A glutamate on a surface loop sits in the middle of this binding site, where three side chains of the starting antibody met it. It belongs to the target, an AMP-activated protein kinase glycogen-binding domain-containing protein from Neocallimastigaceae, possibly represented here by a single domain. Every structure below was computed, and every gain, loss or tie is an estimate rather than a measurement.

Target sequence: MTKQQNKNLQPVLFRWKFGGKKVFLTGTFDNWQVSVPMMLDPEAPEEHIATLYLDRSKTHEFKFIVDGTWRLSADFETCDDHSGNFNNVLYPLPPQLLQHRFSHSKMNYAIPNRR

Starting antibody Fv: VH: EVQLQESGPSLVKPSQTLSLTCSVTGDFITSSLWSWIRKFPGNKLEYMGYINYLGRTYYHPSLKSRISITRDTSKNQYYLQLNSVTTEDTATYYCASGAGTVWGAGTTVTVSS VL: DIVLTQSPATLSVTPGDSVSLSCRASQSVSGDLHWYQQKSHESPRLLIKYATTSVSGIPSRFSGSGSGTDFTLSINSVETEDFGMYFCQQILSRLPTFGGGTKLEIK

Predicted structure:
């Protein structure tokens, strides 16, 4: 297992349920470069997903870009970006969850996969 | 698909605590944001607050001194407590996913002696 | 808190009329505004998302417009099943507040 250098790195599934043809995810994890395309979920053909490996000891702020328009998801918390705008946010996991979960495949989200 | 169902008493006396349960199927409550919303007899909606995937809460400032939202992840349920109720708390109470993506059926609570 | 003001409070119409419902925000919410419909004895349902995008399965007579502070829900040729309450909600801030609602009723 190669996680010894960053034991807080975990897979995070993002899901966009609000339509659009071309959906991107962007945030602190890609320095707001709009570099994460979201793909249609074959199990839920109107929904877009992306999985990122994120350091879950840190706060991550993000937004969605839907057909060129920046959007907040109503299914995630929002926070103030200190410039008069708001972002969606994932807050850090508690340390005990980081310690016990990094060696297993886990749901660690936002919004879970469809089951 | 996500489904939500409220349960609890339909009648509560003034000064008592209103306690409601939301049962969630089709998703895990540890994976999203879950809300309580109420509708007053005059058809006005009030967003009461939420509990997030970590179990942390955020409340409407006017309710902060008497509201509590909690969860039981093993039952996939989350709860509303509203302390020191008055007749002004008579409303239909809804649980909802996110800020209102999917709504429960609602439960009407009357506060009366 | 972001305050949403809906007008009119009540709108009395005959089926077949076309109507517009207003929602005004106390500060810009960009396009982060939803519209809900609530019929008698039902839960609210999401009707228009992000100011302008119809939810799948919603009749085409419903449309939304606006950005920033001024938003409109339009119903082209009201049908009898459309009577009920309509609410706007902003989803920009941490407290996603609702407007006061507009009651659409038969004249």
């Amino acid at each position: 297992m190669t996680k010894q250098q960053n034991k807080n790195l975990q897979p995070v599934l993002f899901r966009w349920k609000f339509g659009g043809k071309k959906v991107f995810l962007t945030g602190t994890f890609d320095n707001w470069q709009v570099s994460v395309p979201m793909m249609l979920d074959p199990e839920a053909p109107e929904e877009h997903i992306a999985t990122l490996y994120l350091d879950r000891s840190k706060t991550h702020e993000f937004k969605f870009i839907v057909d060129g328009t920046w959007r907040l998801s109503a299914d995630f918390e929002t926070c103030d970006d200190h410039s008069g705008n708001f972002n969606n946010v994932l807050y850090p996991l508690p340390p005990q969850l980081l310690q016990h979960r990094f060696s297993h495949s886990k749901m660690n989200y936002a919004i879970p996969n469809r089951r | 698909e996500v489904q939500l169902q409220e349960s609890g008493p339909s009648l509560v006396k003034p000064s008592q605590t209103l306690s409601l349960t939301c049962s969630v199927t089709g998703d895990f409550i540890t994976s999203s944001l879950w809300s309580w919303i109420r509708k007053f007899p005059g058809n006005k909606l009030e967003y009461m607050g939420y509990i997030n995937y970590l179990g942390r809460t955020y409340y409407h400032p006017s309710l902060k001194s008497r509201i509590s939202i909690t969860r039981d992840t093993s039952k996939n349920q989350y709860y509303l407590q509203l302390n020191s109720v008055t007749t002004e708390d008579t409303a239909t109470y809804y649980c909802a996913s996110g800020a209102g993506t999917v709504w429960g059926a609602g439960t009407t609570v009357t506060v009366s002696s | 808190d972001i305050v949403l003001t809906q007008s009119p409070a009540t709108l009395s119409v005959t089926p077949g009329d076309s109507v517009s419902l207003s929602c005004r925000a106390s500060q810009s919410v960009s396009g982060d505004l939803h519209w809900y419909q609530q019929k008698s004895h039902e839960s609210p349902r999401l009707l228009i998302k992000y100011a302008t995008t119809s939810v799948s399965g919603i009749p085409s007579r419903f449309s939304g417009s606006g950005s920033g502070t001024d938003f409109t829900l339009s119903i082209n040729s009201v049908e009898t099943e459309d009577f009920g309450m309509y609410f706007c909600q902003q989803i920009l801030s941490r407290l996603p507040t609702f407007g006061g609602g507009t009651k659409l009723e038969i004249k």

Heavy and light chain residues carry H: and L:, target residues have no prefix, and numbering is sequential along each chain. Each mutant was compared with the parent, the best design up to that point.

The first mutant paired H:T101Y in CDR-H3 with L:K49L in the framework, and predicted binding was essentially unchanged. Both new side chains still lay against F18, while hydrogen bonds to D75 and the F18 backbone disappeared. Those bonds may have been dispensable, or offset by better packing. The parent stayed.

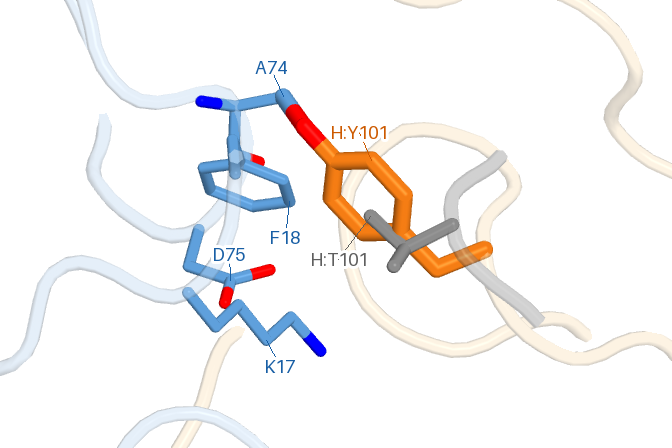
H:T101Y near F18 and D75, with the old side chain gray, the new one orange and target residues blue. Throughout, dashed lines are the polar contacts of just the one model drawn; a bond that most other predictions lack is treated as absent in the text.

L:Y50L, in CDR-L2, weakened the modelled interaction. The tyrosine had touched W16, F18, R71 and L72 and hydrogen-bonded to the L72 backbone. Leucine has neither the broad ring nor the hydroxyl, a likely explanation, though the mutant could not be placed reliably.

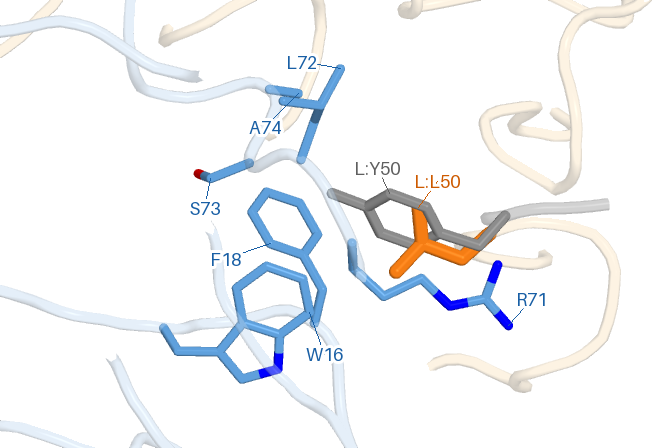
L:Y50L beside W16, F18, R71 and L72.

With L:L92R in CDR-L3, predicted binding grew stronger, and this mutant became the parent. Arginine kept leucine's contact with F86 and backbone hydrogen bond to T78, and also reached L72. Elsewhere, H:L33 picked up F76. The extra packing apparently outweighed placing a positive charge near K63.

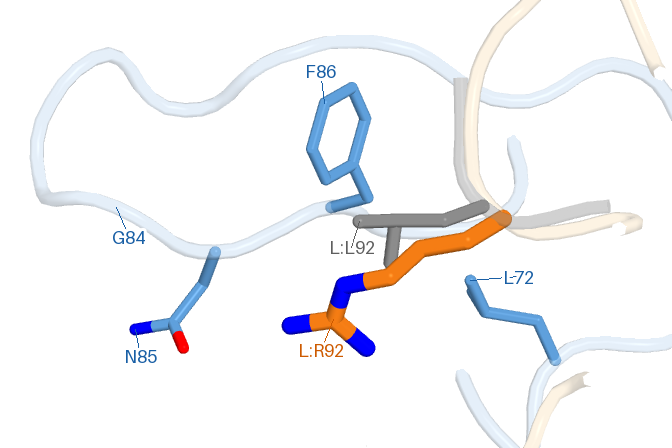
L:L92R with L72, G84 and F86.

Combining H:A99L and H:T101E in CDR-H3 made the modelled interaction far weaker. The alanine had formed a backbone-to-backbone hydrogen bond with A74, and the threonine had bonded to D75. Crowding by leucine or repulsion between glutamate and D75 could be responsible, but no trustworthy structure emerged to tell them apart.

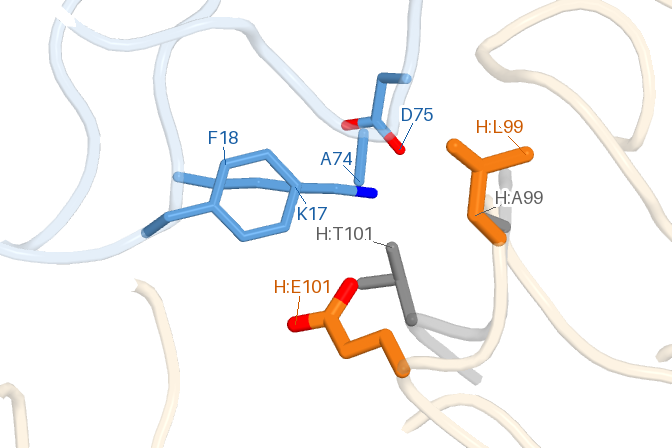
H:A99L and H:T101E near F18, A74 and D75.

Predicted binding was also much weaker with H:Y50R in CDR-H2 plus L:I91P in CDR-L3. The substitutions removed a tyrosine hydrogen-bonded to E77 and an isoleucine resting on L72 and A74. Arginine could in principle pair with E77, and proline might distort its loop, but the binding geometry was too uncertain to assign blame.

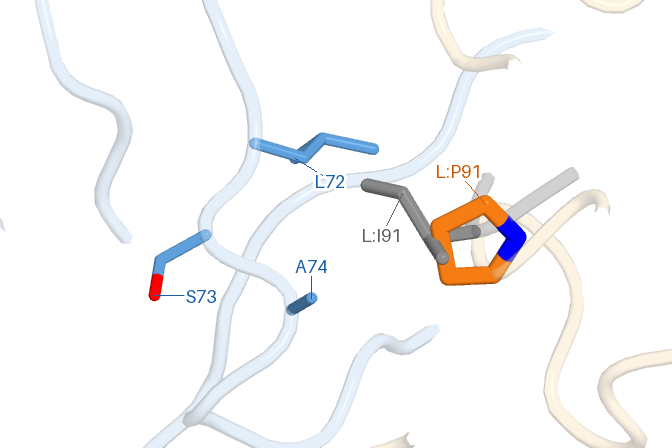
L:I91P next to L72, S73 and A74.

L:H34F in CDR-L1 made the modelled interaction far stronger and was carried forward. Histidine had only grazed A74, whereas phenylalanine settled against both A74 and F18. A nonpolar ring probably suited this hydrophobic patch better than a polar one.

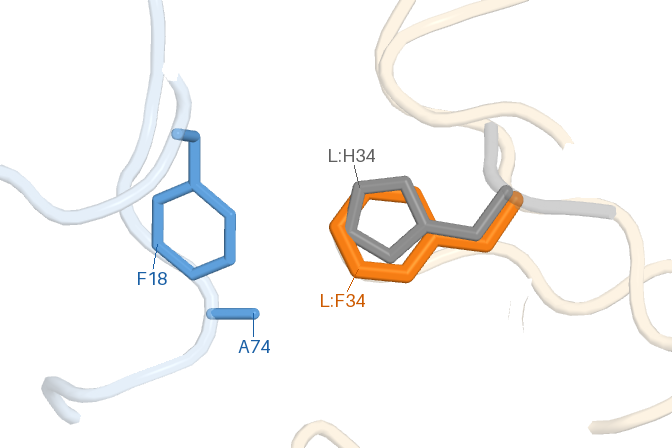
L:H34F alongside F18 and A74.

The next mutant joined H:Y53R in CDR-H2 with L:K49L, and predicted binding strengthened. Tyrosine had contacted L90 and the Y91 backbone; arginine instead lay on F76 and hydrogen-bonded to the D75 backbone. The leucine again kept its F18 contact without lysine's hydrogen bond. Framework residue H:N76 also reached P112, while H:L33 lost touch with D75. Arginine plausibly suited this acidic loop, but neither substitution was tested alone. Both entered the parent.

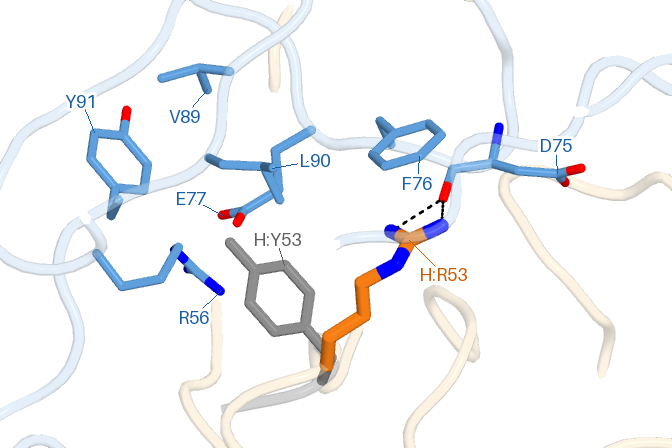
H:Y53R among D75, F76, L90 and Y91.

L:D32F, in CDR-L1, left the modelled interaction much weaker. The aspartate had scarcely reached L72, and phenylalanine pressed against both R71 and L72, so the added contacts do not explain the result. Losing a negative charge near R71 is one possibility.

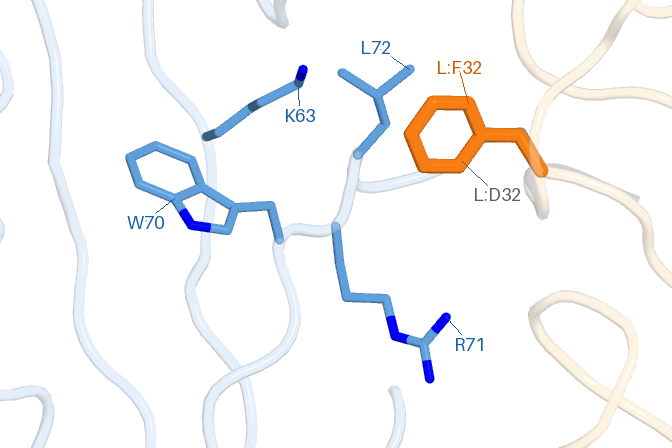
L:D32F close to R71 and L72.

Predicted binding weakened with H:A99W in CDR-H3. The backbone hydrogen bond to A74 survived, and tryptophan added packing on the same residue. The contacts show no clear cause, though limited room would fit both this mutant and the earlier one containing H:A99L.

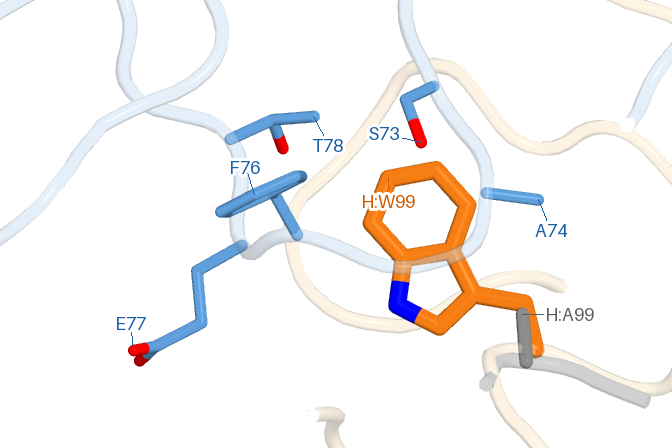
H:A99W near S73, A74 and F76.

Changing both CDR2 tyrosines, H:Y50L and L:Y50L, made the modelled interaction far weaker. The heavy chain leucine touched E77 but could not hydrogen-bond to it. The light chain leucine kept W16 and R71 but lost F18 and the bond to the L72 backbone. L:Y50L had already been unfavorable alone, so it probably contributed; the share of H:Y50L is unknown.

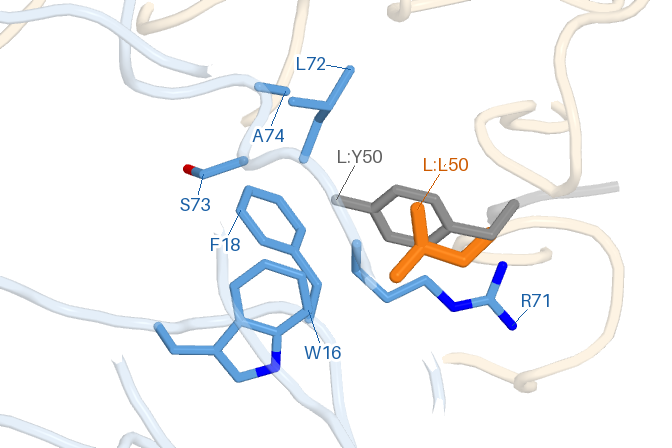
L:Y50L facing W16, F18, R71 and L72.

H:L33I in CDR-H1, together with H:T101I, left predicted binding about level, and the parent was retained. H:I33 traded F76 and E77 for D75, while H:I101 touched F18 and D75 without threonine's hydrogen bond. D75 instead gained a hydrogen bond from H:S32 and a salt bridge with H:R53, which may have compensated.

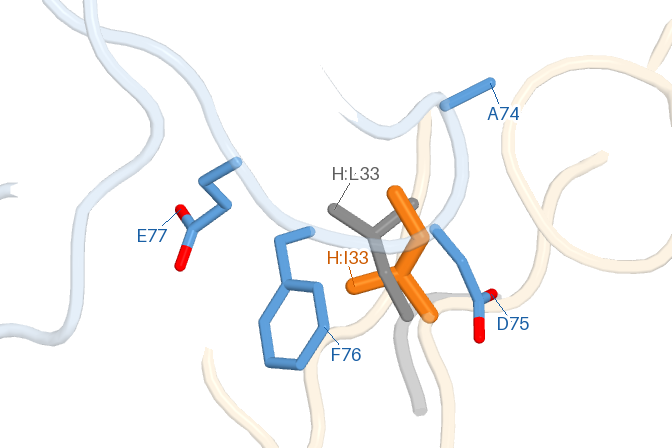
H:L33I beside D75, F76 and E77.

The modelled interaction got weaker with L:R92Y. In the current parent, this CDR-L3 arginine had also acquired a hydrogen bond to the G84 backbone. Tyrosine preserved the L72, F86 and T78 contacts but bonded to N85 in place of G84. Arginine's flexible reach may fit better, even with K63 nearby.

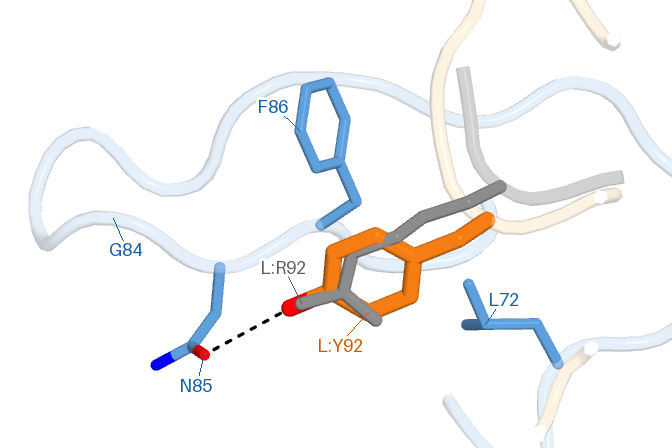
L:R92Y with L72, G84, N85 and F86.

H:N52R in CDR-H2 weakened predicted binding. Asparagine had nestled against E77 and hydrogen-bonded to it. Arginine formed a salt bridge there, but it also approached the target's positively charged R56, the antibody shifted, and H:R53 came off F76. Repulsion and displacement seem to have cost more than the bridge returned.

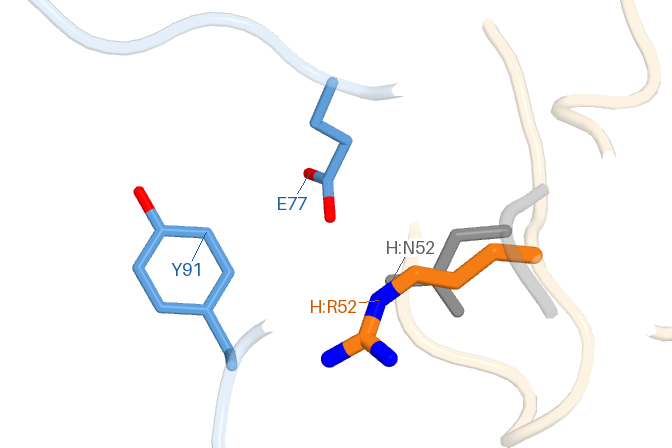
H:N52R near E77 and Y91.

H:G26W, in CDR-H1, made little difference to the modelled interaction and was not kept. Glycine had skimmed P112, N113 and R114, and tryptophan merely brushed N113, suggesting that its bulk went unused at this edge. H:N76 lost its contact with P112, as in every mutant of this parent so far, whether neutral or weaker, so that loss explains little.

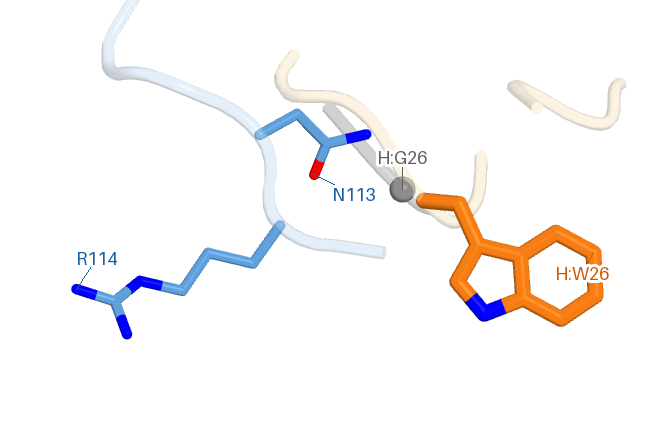
H:G26W by N113 and R114.

With L:R92N in CDR-L3, predicted binding became far weaker. The short asparagine kept L72 but lost the F86 packing and the hydrogen bonds to T78 and G84. Relief from the like charge of K63 and new contacts by neighboring residues apparently could not make up the difference.

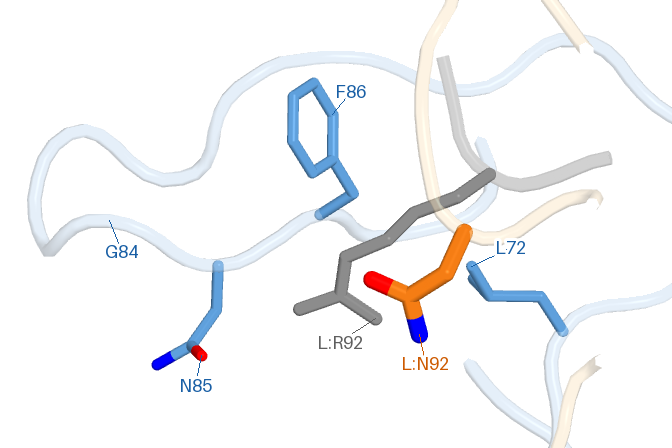
L:R92N with L72, G84 and F86.

The best design overall carried H:Y53R, L:H34F, L:K49L and L:L92R, and its predicted binding was far stronger than that of the starting antibody, with a confidently modelled interface.

Final sequence: VH: EVQLQESGPSLVKPSQTLSLTCSVTGDFITSSLWSWIRKFPGNKLEYMGYINRLGRTYYHPSLKSRISITRDTSKNQYYLQLNSVTTEDTATYYCASGAGTVWGAGTTVTVSS VL: DIVLTQSPATLSVTPGDSVSLSCRASQSVSGDLFWYQQKSHESPRLLILYATTSVSGIPSRFSGSGSGTDFTLSINSVETEDFGMYFCQQIRSRLPTFGGGTKLEIK

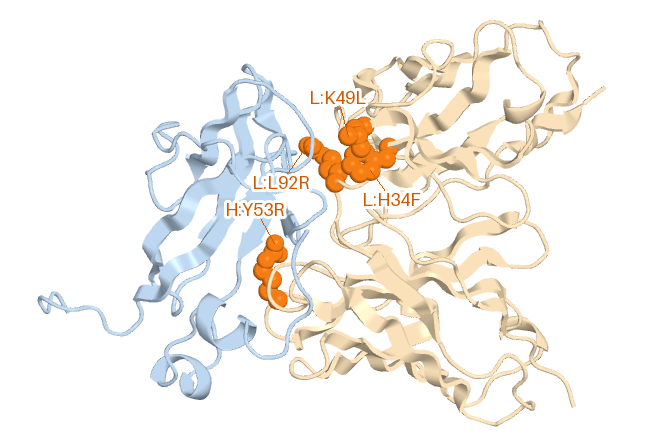
The final complex, with the target pale blue, the antibody pale orange and side chains that differ from the start as orange spheres.

For this target, the predictions favor nonpolar and aromatic packing around W16, F18 and A74: phenylalanine at L:34, and tyrosine at L:50, where it also bonds to the L72 backbone. At L:92 they favor a long side chain spanning L72 and F86, with arginine the best of those tried, while the CDR-L3 backbone holds T78.

The acidic loop from D75 to E77 appears to want hydrogen-bond donors that fit without moving the antibody. H:Y50 and H:N52 served E77, and H:R53 met D75 and F76, although its benefit was seen only alongside L:L49. H:101 tolerated tyrosine and isoleucine in paired substitutions, and bulk at H:26 bought nothing.

The models argue against large residues at H:99, phenylalanine at L:32, arginine at H:52, leucine at L:50 and asparagine at L:92. An extra contact or salt bridge was not enough by itself to strengthen predicted binding.